# Nanobody substitutions against ribosome-binding factor A

The target is ribosome-binding factor A from an unclassified Candidatus Xiphinematobacter.

Target sequence: MKYRIERVCKTLRRELGILILKELQFRAPLVSVSSVDATPDLRHAYVYISALGNNQQREDALRVLASHRVYLQHAVSKRITLRYTPHLHFRSDKSIERGIRIIKLMDELGFPDLRSD

Starting nanobody, numbered sequentially: QVQLQESGGGLVQAGGSLRLSCAASGTFFIIYGAGWYRQAPGKEREFVATITFDGRTKYADSVKGRFTISRDNAKNTVYLQMNSLKPEDTAVYYCAVIAEDLDDDEPPYTYWGQGTQVTVSS

A model of the two together, with the target as the first chain:
């Protein structure tokens, strides 16, 4: 049972991370999935979001994700084999270390400014 | 870990075209961005083009209008279409990607390819 939950959480993190980066746009410069925790019955999944920017940009990112919840649940259901697709709850990841690291790597490689507007 | 395979280099006449490919492989990873860089003999490595996962691009002034960076996220592959090639474009071209292995808690990292030679003859 624990092993199944851990596998589902890893799969959700991957699939949601790809979907969010590929298909959604945000005012915050970088929005990504830090981790996913699920309830033992797999009816609820808590998706922790790392977003760079000020507090308003982070809150806006959570609102954008919440407004696309049904779409994201449907898209994920096509990529995973679960009896029920978990209800997604988007939460802010209080650690920003991962987002800072991605931005640092992008700066080192000469990528465009993620927030130029 | 993520591994990069570059291809598409070679010898071409001035005015010709080449398409470079950089294929990323691994078990469970995501790419945040990719870029192409080049180094001619006796020169420092220079930026050519970058593309983010969401499709934003940036180009060096020397290649704008001639080179196009693109991606195929389904294949985890990044391309550099090089048109109207000049002898000055002769260099080893390197691919770099910023990627994260999602199978464990390791942080994002920059991976570099081995390089592919592009030679443009006059």
């Amino acid at each position: 049972m624990k092993y199944r939950i851990e596998r589902v959480c890893k799969t959700l993190r991957r699939e949601l991370g790809i979907l969010i980066l590929k298909e959604l746009q945000f005012r915050a410069p970088l929005v990504s999935v830090s981790s996913v925790d699920a309830t033992p019955d797999l009816r609820h999944a808590y998706v922790y979001i790392s977003a760079l920017g000020n507090n308003q940009q982070r809150e806006d990112a959570l609102r954008v994700l919440a407004s696309h919840r049904v779409y994201l649940q449907h898209a994920v259901s096509k990529r995973i084999t679960l009896r029920y697709t978990p209800h997604l709850h988007f939460r802010s990841d209080k650690s920003i270390e991962r987002g800072i690291r991605i931005i640092k790597l992008m700066d080192e490689l000469g990528f465009p400014d993620l927030r130029s507007d | 870990q993520v591994q990069l395979q570059e291809s598409g280099g070679g010898l071409v006449q001035a005015g010709g075209s080449l398409r470079l490919s950089c294929a990323a492989s691994g078990t469970f990873f995501i790419i945040y961005g990719a870029g192409w860089y080049r180094q001619a003999p006796g020169k420092e490595r220079e930026f050519v083009a970058t593309i983010t996962f969401d499709g934003r691009t940036k180009y060096a002034d020397s290649v704008k209008g001639r080179f196009t960076i693109s991606r195929d996220n389904a294949k985890n592959t990044v391309y550099l279409q090089m048109n109207s090639l000049k002898p000055e474009d002769t260099a080893v071209y390197y691919c770099a990607v910023i990627a994260e292995d999602l199978d464990d808690d390791e942080p994002p990292y920059t991976y570099w390819g081995q390089g592919t030679q592009v030679t443009v003859s006059s």

Every structure and every gain or loss described here is a computational estimate, not a measurement.

## Variant 1

Q: Is predicted binding worse or better with the binder substitutions phenylalanine 28 to glycine, isoleucine 30 to alanine and glycine 33 to isoleucine?

A: Better, and this variant becomes the incumbent. Gly33 only grazes target Phe111, whereas Ile33 nestles against Met106, Phe111 and Leu114. Positions 28 and 30 loosen their hold on target Arg14, Gly17 and Leu21, and the pose shifts. The new hydrophobic contact may outweigh those losses, though no substitution is tested alone.

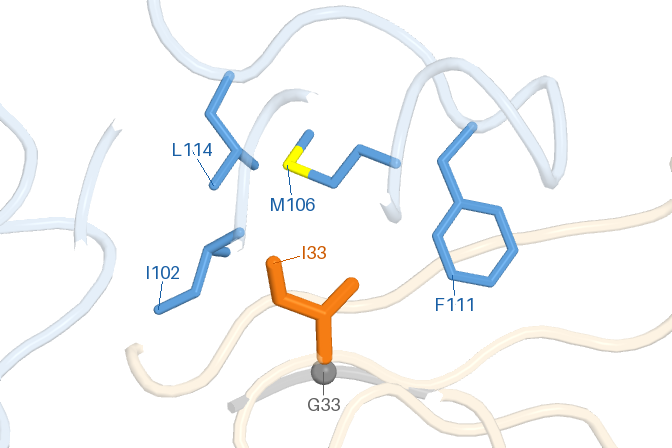
Glycine 33 to isoleucine by target Met106, Phe111 and Leu114, with the old binder overlaid on the new pose (old residue gray, new orange, target blue). Only one of the repeated predictions is pictured each time, with dashes for its possible hydrogen bonds; only those that persist from model to model count as bonds in the text.

## Variant 2

Q: What's the likely effect of phenylalanine 29 to tryptophan with leucine 102 to threonine?

A: A large predicted loss, with no reliable placement on the target. Binder Leu102 lies against target Arg14, Gly17 and Ile18, while Phe29 just brushes Ile18. Shorter, polar threonine may cover that helix poorly, but the bulky tryptophan could also contribute.

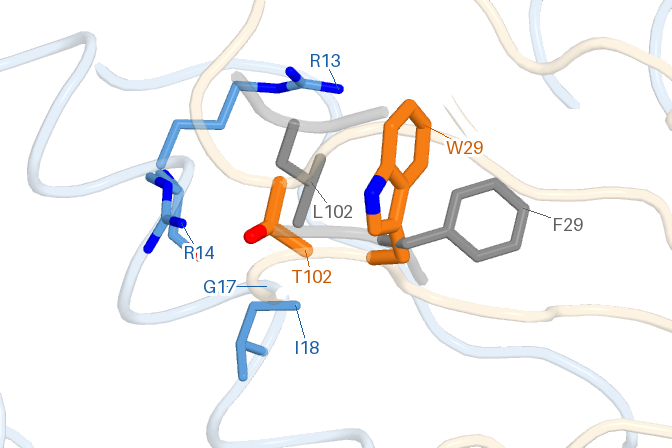
Leucine 102 to threonine and phenylalanine 29 to tryptophan, overlaid on the earlier pose by target Arg14, Gly17 and Ile18.

## Variant 3

Q: Does glycine 35 to arginine with leucine 102 to tyrosine raise predicted binding?

A: It doesn't; it lowers it sharply, and no convincing complex emerges. Arginine adds bulk and charge where binder Gly35 skims target Phe111, and tyrosine may be too large for Leu102's site. Either could be responsible.

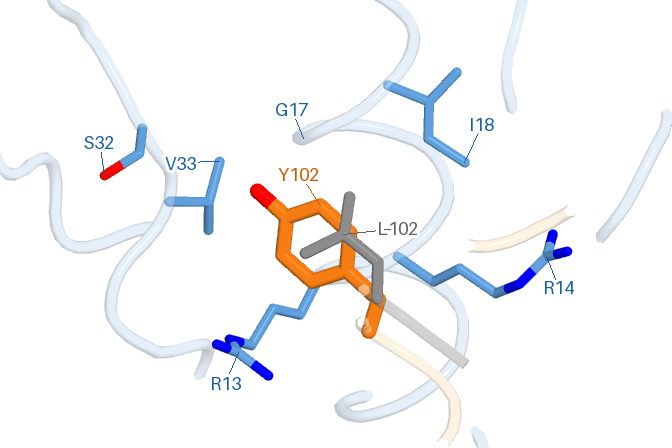
Leucine 102 to tyrosine by target Arg14, Gly17 and Ile18.

## Variant 4

Q: Is phenylalanine 53 to leucine with tyrosine 109 to lysine predicted to strengthen or weaken binding?

A: Predicted to strengthen it greatly; both substitutions are kept. Leu53 gives up target Phe26 but retains Leu21, Leu30, Val31 and a backbone hydrogen bond with Pro29. Binder Ile33 and Asp54 gain contact with target Leu30 and Arg27, respectively. Position 109 hardly meets target Arg101 and Leu105 either way. The smaller leucine may let the loops settle closer, though the pair cannot be separated.

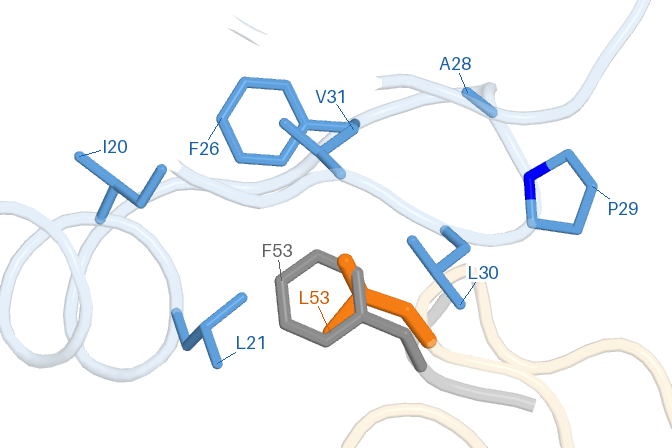
Phenylalanine 53 to leucine by target Leu21, Phe26, Leu30 and Val31.

## Variant 5

Q: Is predicted binding worse or better with leucine 53 to serine, aspartate 54 to glycine and proline 108 to glycine?

A: Worse. Ser53 scarcely reaches target Leu21, Leu30 and Val31, and Gly54 loses close contact with the target's Arg27 to Pro29 loop. Gly108 keeps a backbone hydrogen bond to target Arg101 but leaves Arg98 and Ile102. Lost packing and added flexibility probably both cost something.

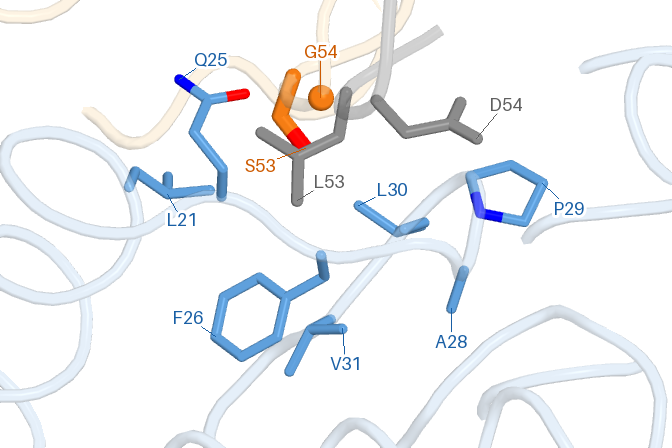
Leucine 53 to serine and aspartate 54 to glycine by target Leu21, Pro29 and Leu30.

## Variant 6

Q: What's the likely effect of aspartate 105 to glutamate with proline 107 to isoleucine?

A: A steep fall in predicted binding, leaving the pose uncertain. In the incumbent, Asp105 forms a salt bridge with target Lys10 and Pro107 rests on target Arg101. Glutamate preserves the charge, so losing proline's rigid ring is the likelier cause, though unproven here.

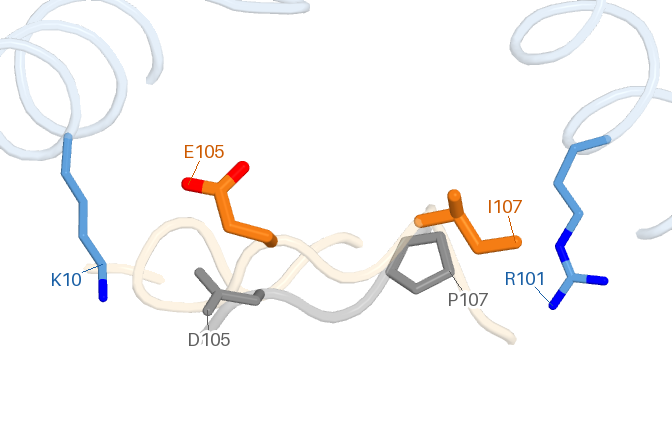
Proline 107 to isoleucine and aspartate 105 to glutamate by target Lys10 and Arg101.

## Variant 7

Q: Does proline 107 to leucine with lysine 109 to arginine raise predicted binding?

A: It doesn't; it lowers it greatly, and the binder finds no dependable position. Arginine keeps the charge at a position with little target contact, so suspicion again falls on replacing Pro107.

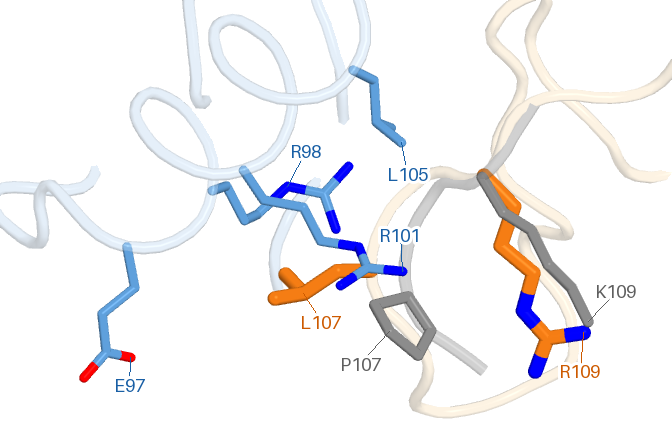
Proline 107 to leucine and lysine 109 to arginine, overlaid on the earlier pose by target Arg98, Arg101 and Leu105.

## Variant 8

Q: Is arginine 56 to tryptophan predicted to strengthen or weaken binding?

A: Predicted to strengthen it, making this the incumbent. Arg56 has a salt bridge with target Asp117 and a hydrogen bond to the Arg27 backbone. Trp56 trades both for contact with target Leu114. Covering a hydrophobic side chain seems worth more here than polar links that compete with water.

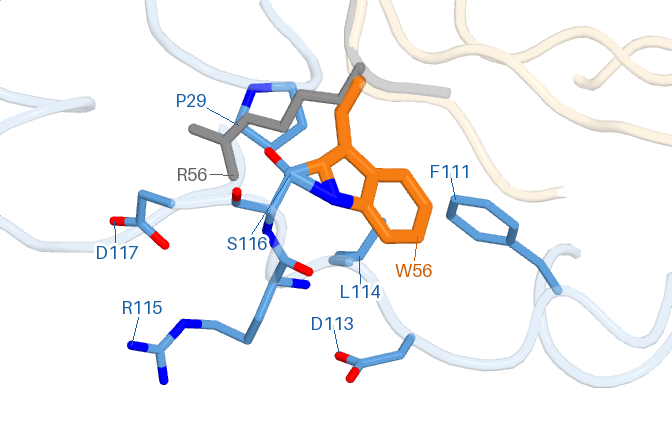
Arginine 56 to tryptophan by target Pro29, Leu114 and Asp117.

## Variant 9

Q: Is predicted binding worse or better with proline 107 to leucine alone?

A: Far worse, without a trustworthy pose. This substitution could by itself account for variant 7. Besides touching target Arg101, proline restricts the backbone and may hold the binder's CDR3 loop in shape.

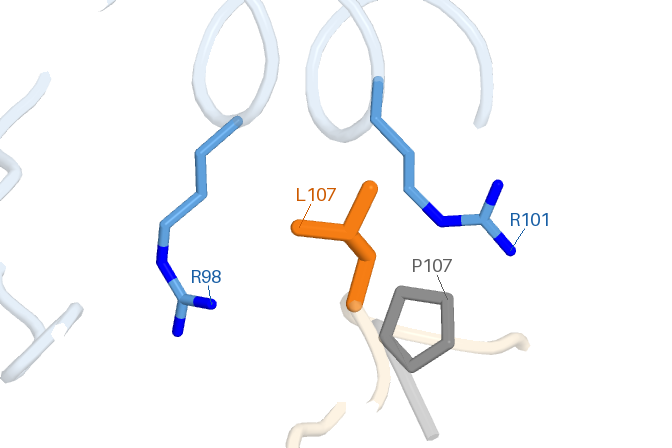
Proline 107 to leucine, overlaid on the earlier pose by target Arg98 and Arg101.

## Variant 10

Q: What's the likely effect of isoleucine 33 to tryptophan?

A: A predicted loss in binding. The incumbent's Ile33 sits against target Leu30; Trp33 instead meets Met106, Phe111 and Leu114. Isoleucine touches that same trio in variant 1, so the trouble may be the ring's bulk or the lost Leu30 contact.

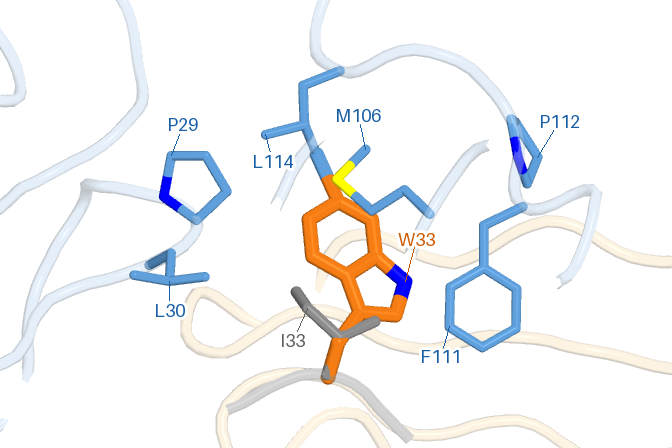
Isoleucine 33 to tryptophan by target Leu30, Met106, Phe111 and Leu114.

## Variant 11

Q: Do threonine 27 to asparagine, phenylalanine 29 to leucine and aspartate 54 to glutamate raise predicted binding?

A: They don't; they lower it substantially. Position 27 loses its hydrogen bond to target Arg14, and Leu29 makes no lasting contact. Glu54 gains hydrogen bonds to the target backbone at Phe26 and Pro29, but binder Leu53 loses its own to Pro29. Binder Tyr32 and Ile33 also slip off target Leu21 and Leu30, respectively. The new bonds apparently fail to repay these losses.

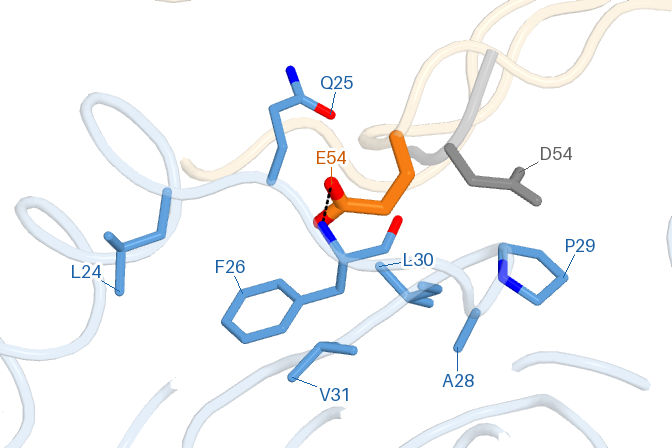
Aspartate 54 to glutamate by target Phe26, Ala28 and Pro29.

## Variant 12

Q: Is leucine 102 to isoleucine predicted to strengthen or weaken binding?

A: Predicted to weaken it severely, with no credible complex. Isoleucine matches leucine in size and hydrophobicity but branches nearer the backbone. The surface at target Arg14, Gly17 and Ile18 may therefore need leucine's shape, consistent with variants 2 and 3.

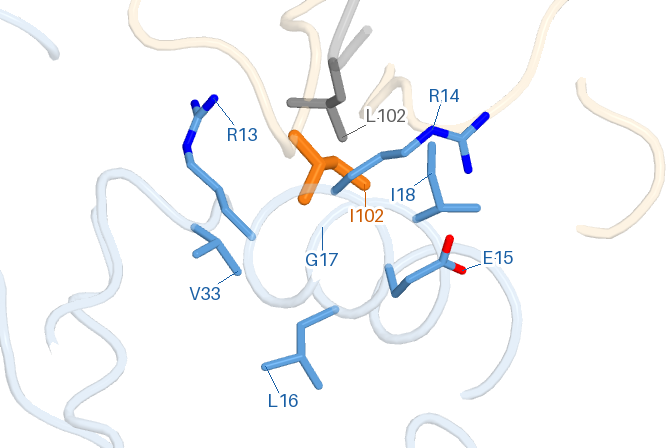
Leucine 102 to isoleucine, overlaid on the earlier pose by target Arg14, Gly17 and Ile18.

## Variant 13

Q: Is predicted binding worse or better with lysine 109 to glutamate?

A: Far worse, and the binder cannot be reliably placed. Lys109 only grazes target Arg101 and Leu105, so contacts don't explain this. Another negative charge might disturb the already acidic CDR3.

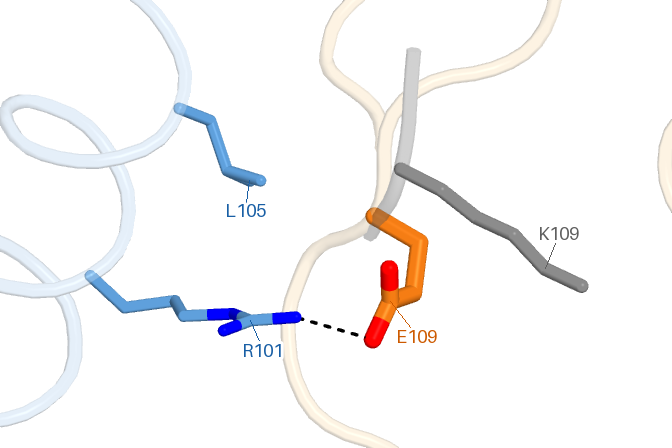
Lysine 109 to glutamate by target Arg101 and Leu105.

## Variant 14

Q: What's the likely effect of alanine 30 to histidine, threonine 50 to tyrosine and tryptophan 56 to glutamine?

A: A large predicted loss, with the pose unresolved. Glutamine removes the ring that covers target Leu114. Tyr50 could crowd target Phe111, and His30 the target helix around Gly17. Their individual shares are unknown.

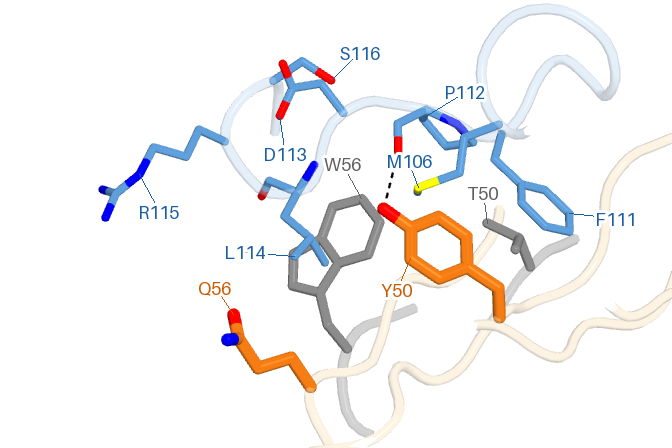
Threonine 50 to tyrosine and tryptophan 56 to glutamine by target Phe111 and Leu114.

## Variant 15

Q: Does tyrosine 32 to valine with aspartate 54 to asparagine raise predicted binding?

A: It doesn't; it lowers it drastically, leaving no clear binding mode. Tyr32 spans target Leu21, Leu30 and Ser32 and hydrogen-bonds to Arg98. Valine lacks both the reach and the hydroxyl, although removing Asp54's charge beside target Arg27 may matter too.

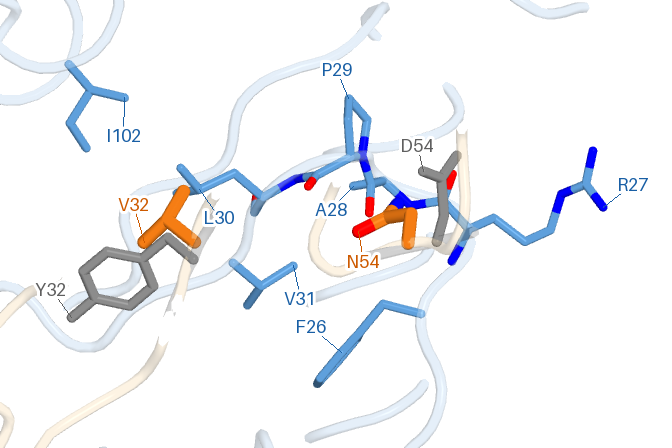
Aspartate 54 to asparagine and tyrosine 32 to valine, overlaid on the earlier pose by target Arg27, Pro29 and Leu30.

## Variant 16

Q: Are alanine 30 to serine, leucine 53 to isoleucine and aspartate 54 to proline predicted to strengthen or weaken binding?

A: Predicted to weaken it greatly. Ser30 gains a hydrogen bond to the backbone of target Gly17, but Ile53 loses target Val31 and the backbone bond with Pro29. Pro54 keeps aspartate's contacts, yet proline next to isoleucine may constrain the binder's loop unfavorably.

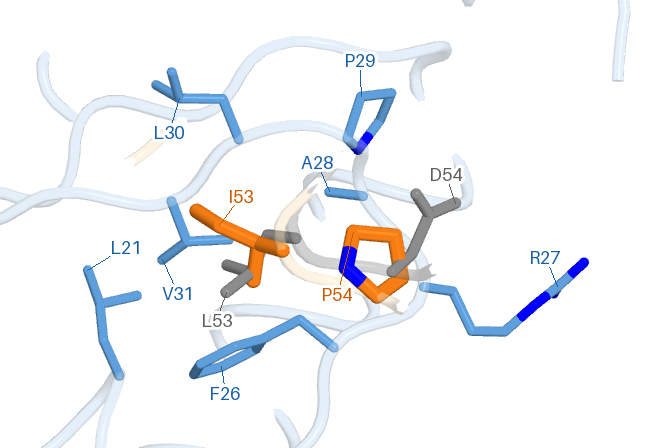
Leucine 53 to isoleucine and aspartate 54 to proline by target Leu21, Pro29 and Val31.

## Variant 17

Q: Is predicted binding worse or better with tyrosine 32 to methionine and proline 108 to threonine?

A: Far worse, with no dependable structure for the complex. Both original residues engage target Arg98. Methionine cannot reproduce tyrosine's hydrogen bond, and threonine may loosen CDR3 beside target Arg101 and Ile102. Either could explain the drop.

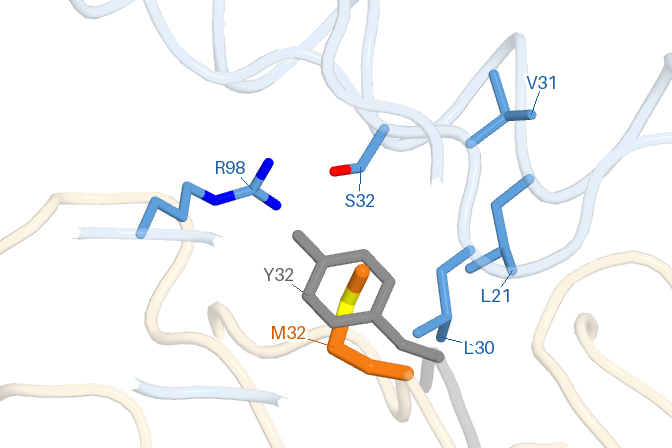
Tyrosine 32 to methionine by target Leu21, Leu30, Ser32 and Arg98.

## What the target wants

The best design is variant 8, which also carries the substitutions of variants 1 and 4. It has a confidently modelled interface and is predicted to bind far better than the start.

Final sequence: QVQLQESGGGLVQAGGSLRLSCAASGTGFAIYIAGWYRQAPGKEREFVATITLDGWTKYADSVKGRFTISRDNAKNTVYLQMNSLKPEDTAVYYCAVIAEDLDDDEPPKTYWGQGTQVTVSS

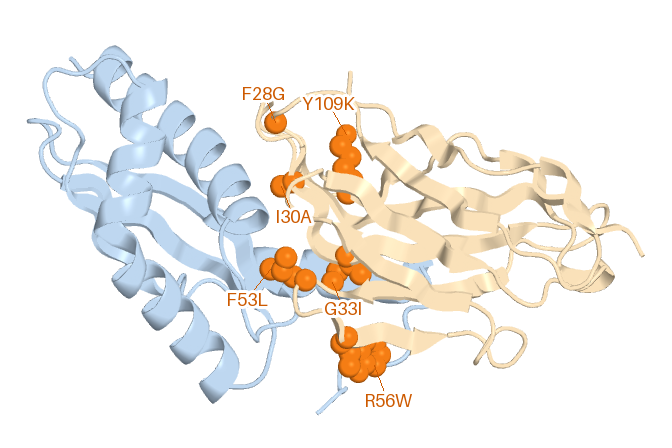
The final complex, target pale blue and binder pale orange, with side chains that differ from the start as orange spheres.

The predictions favor well-fitted hydrophobic side chains around target Leu21, Leu30 and Val31: binder Leu53, Ile33 and Tyr32, whose hydroxyl can also reach target Arg98. They favor tryptophan over arginine at 56, against target Leu114. Small residues at 28 and 30 accompany a gain but are not tested separately.

In CDR3, they favor leucine at 102, proline at 107 and, less certainly, proline at 108. Binder Glu100 forms salt bridges with target Arg13 and Arg98, while binder Tyr37, Ile98, Thr110 and Trp112 surround target Leu109; no substitution tests these.

The predictions argue against tryptophan at 33, branching near the backbone at 102, glutamate at 109, and combinations that break the backbone hydrogen bond between binder position 53 and target Pro29.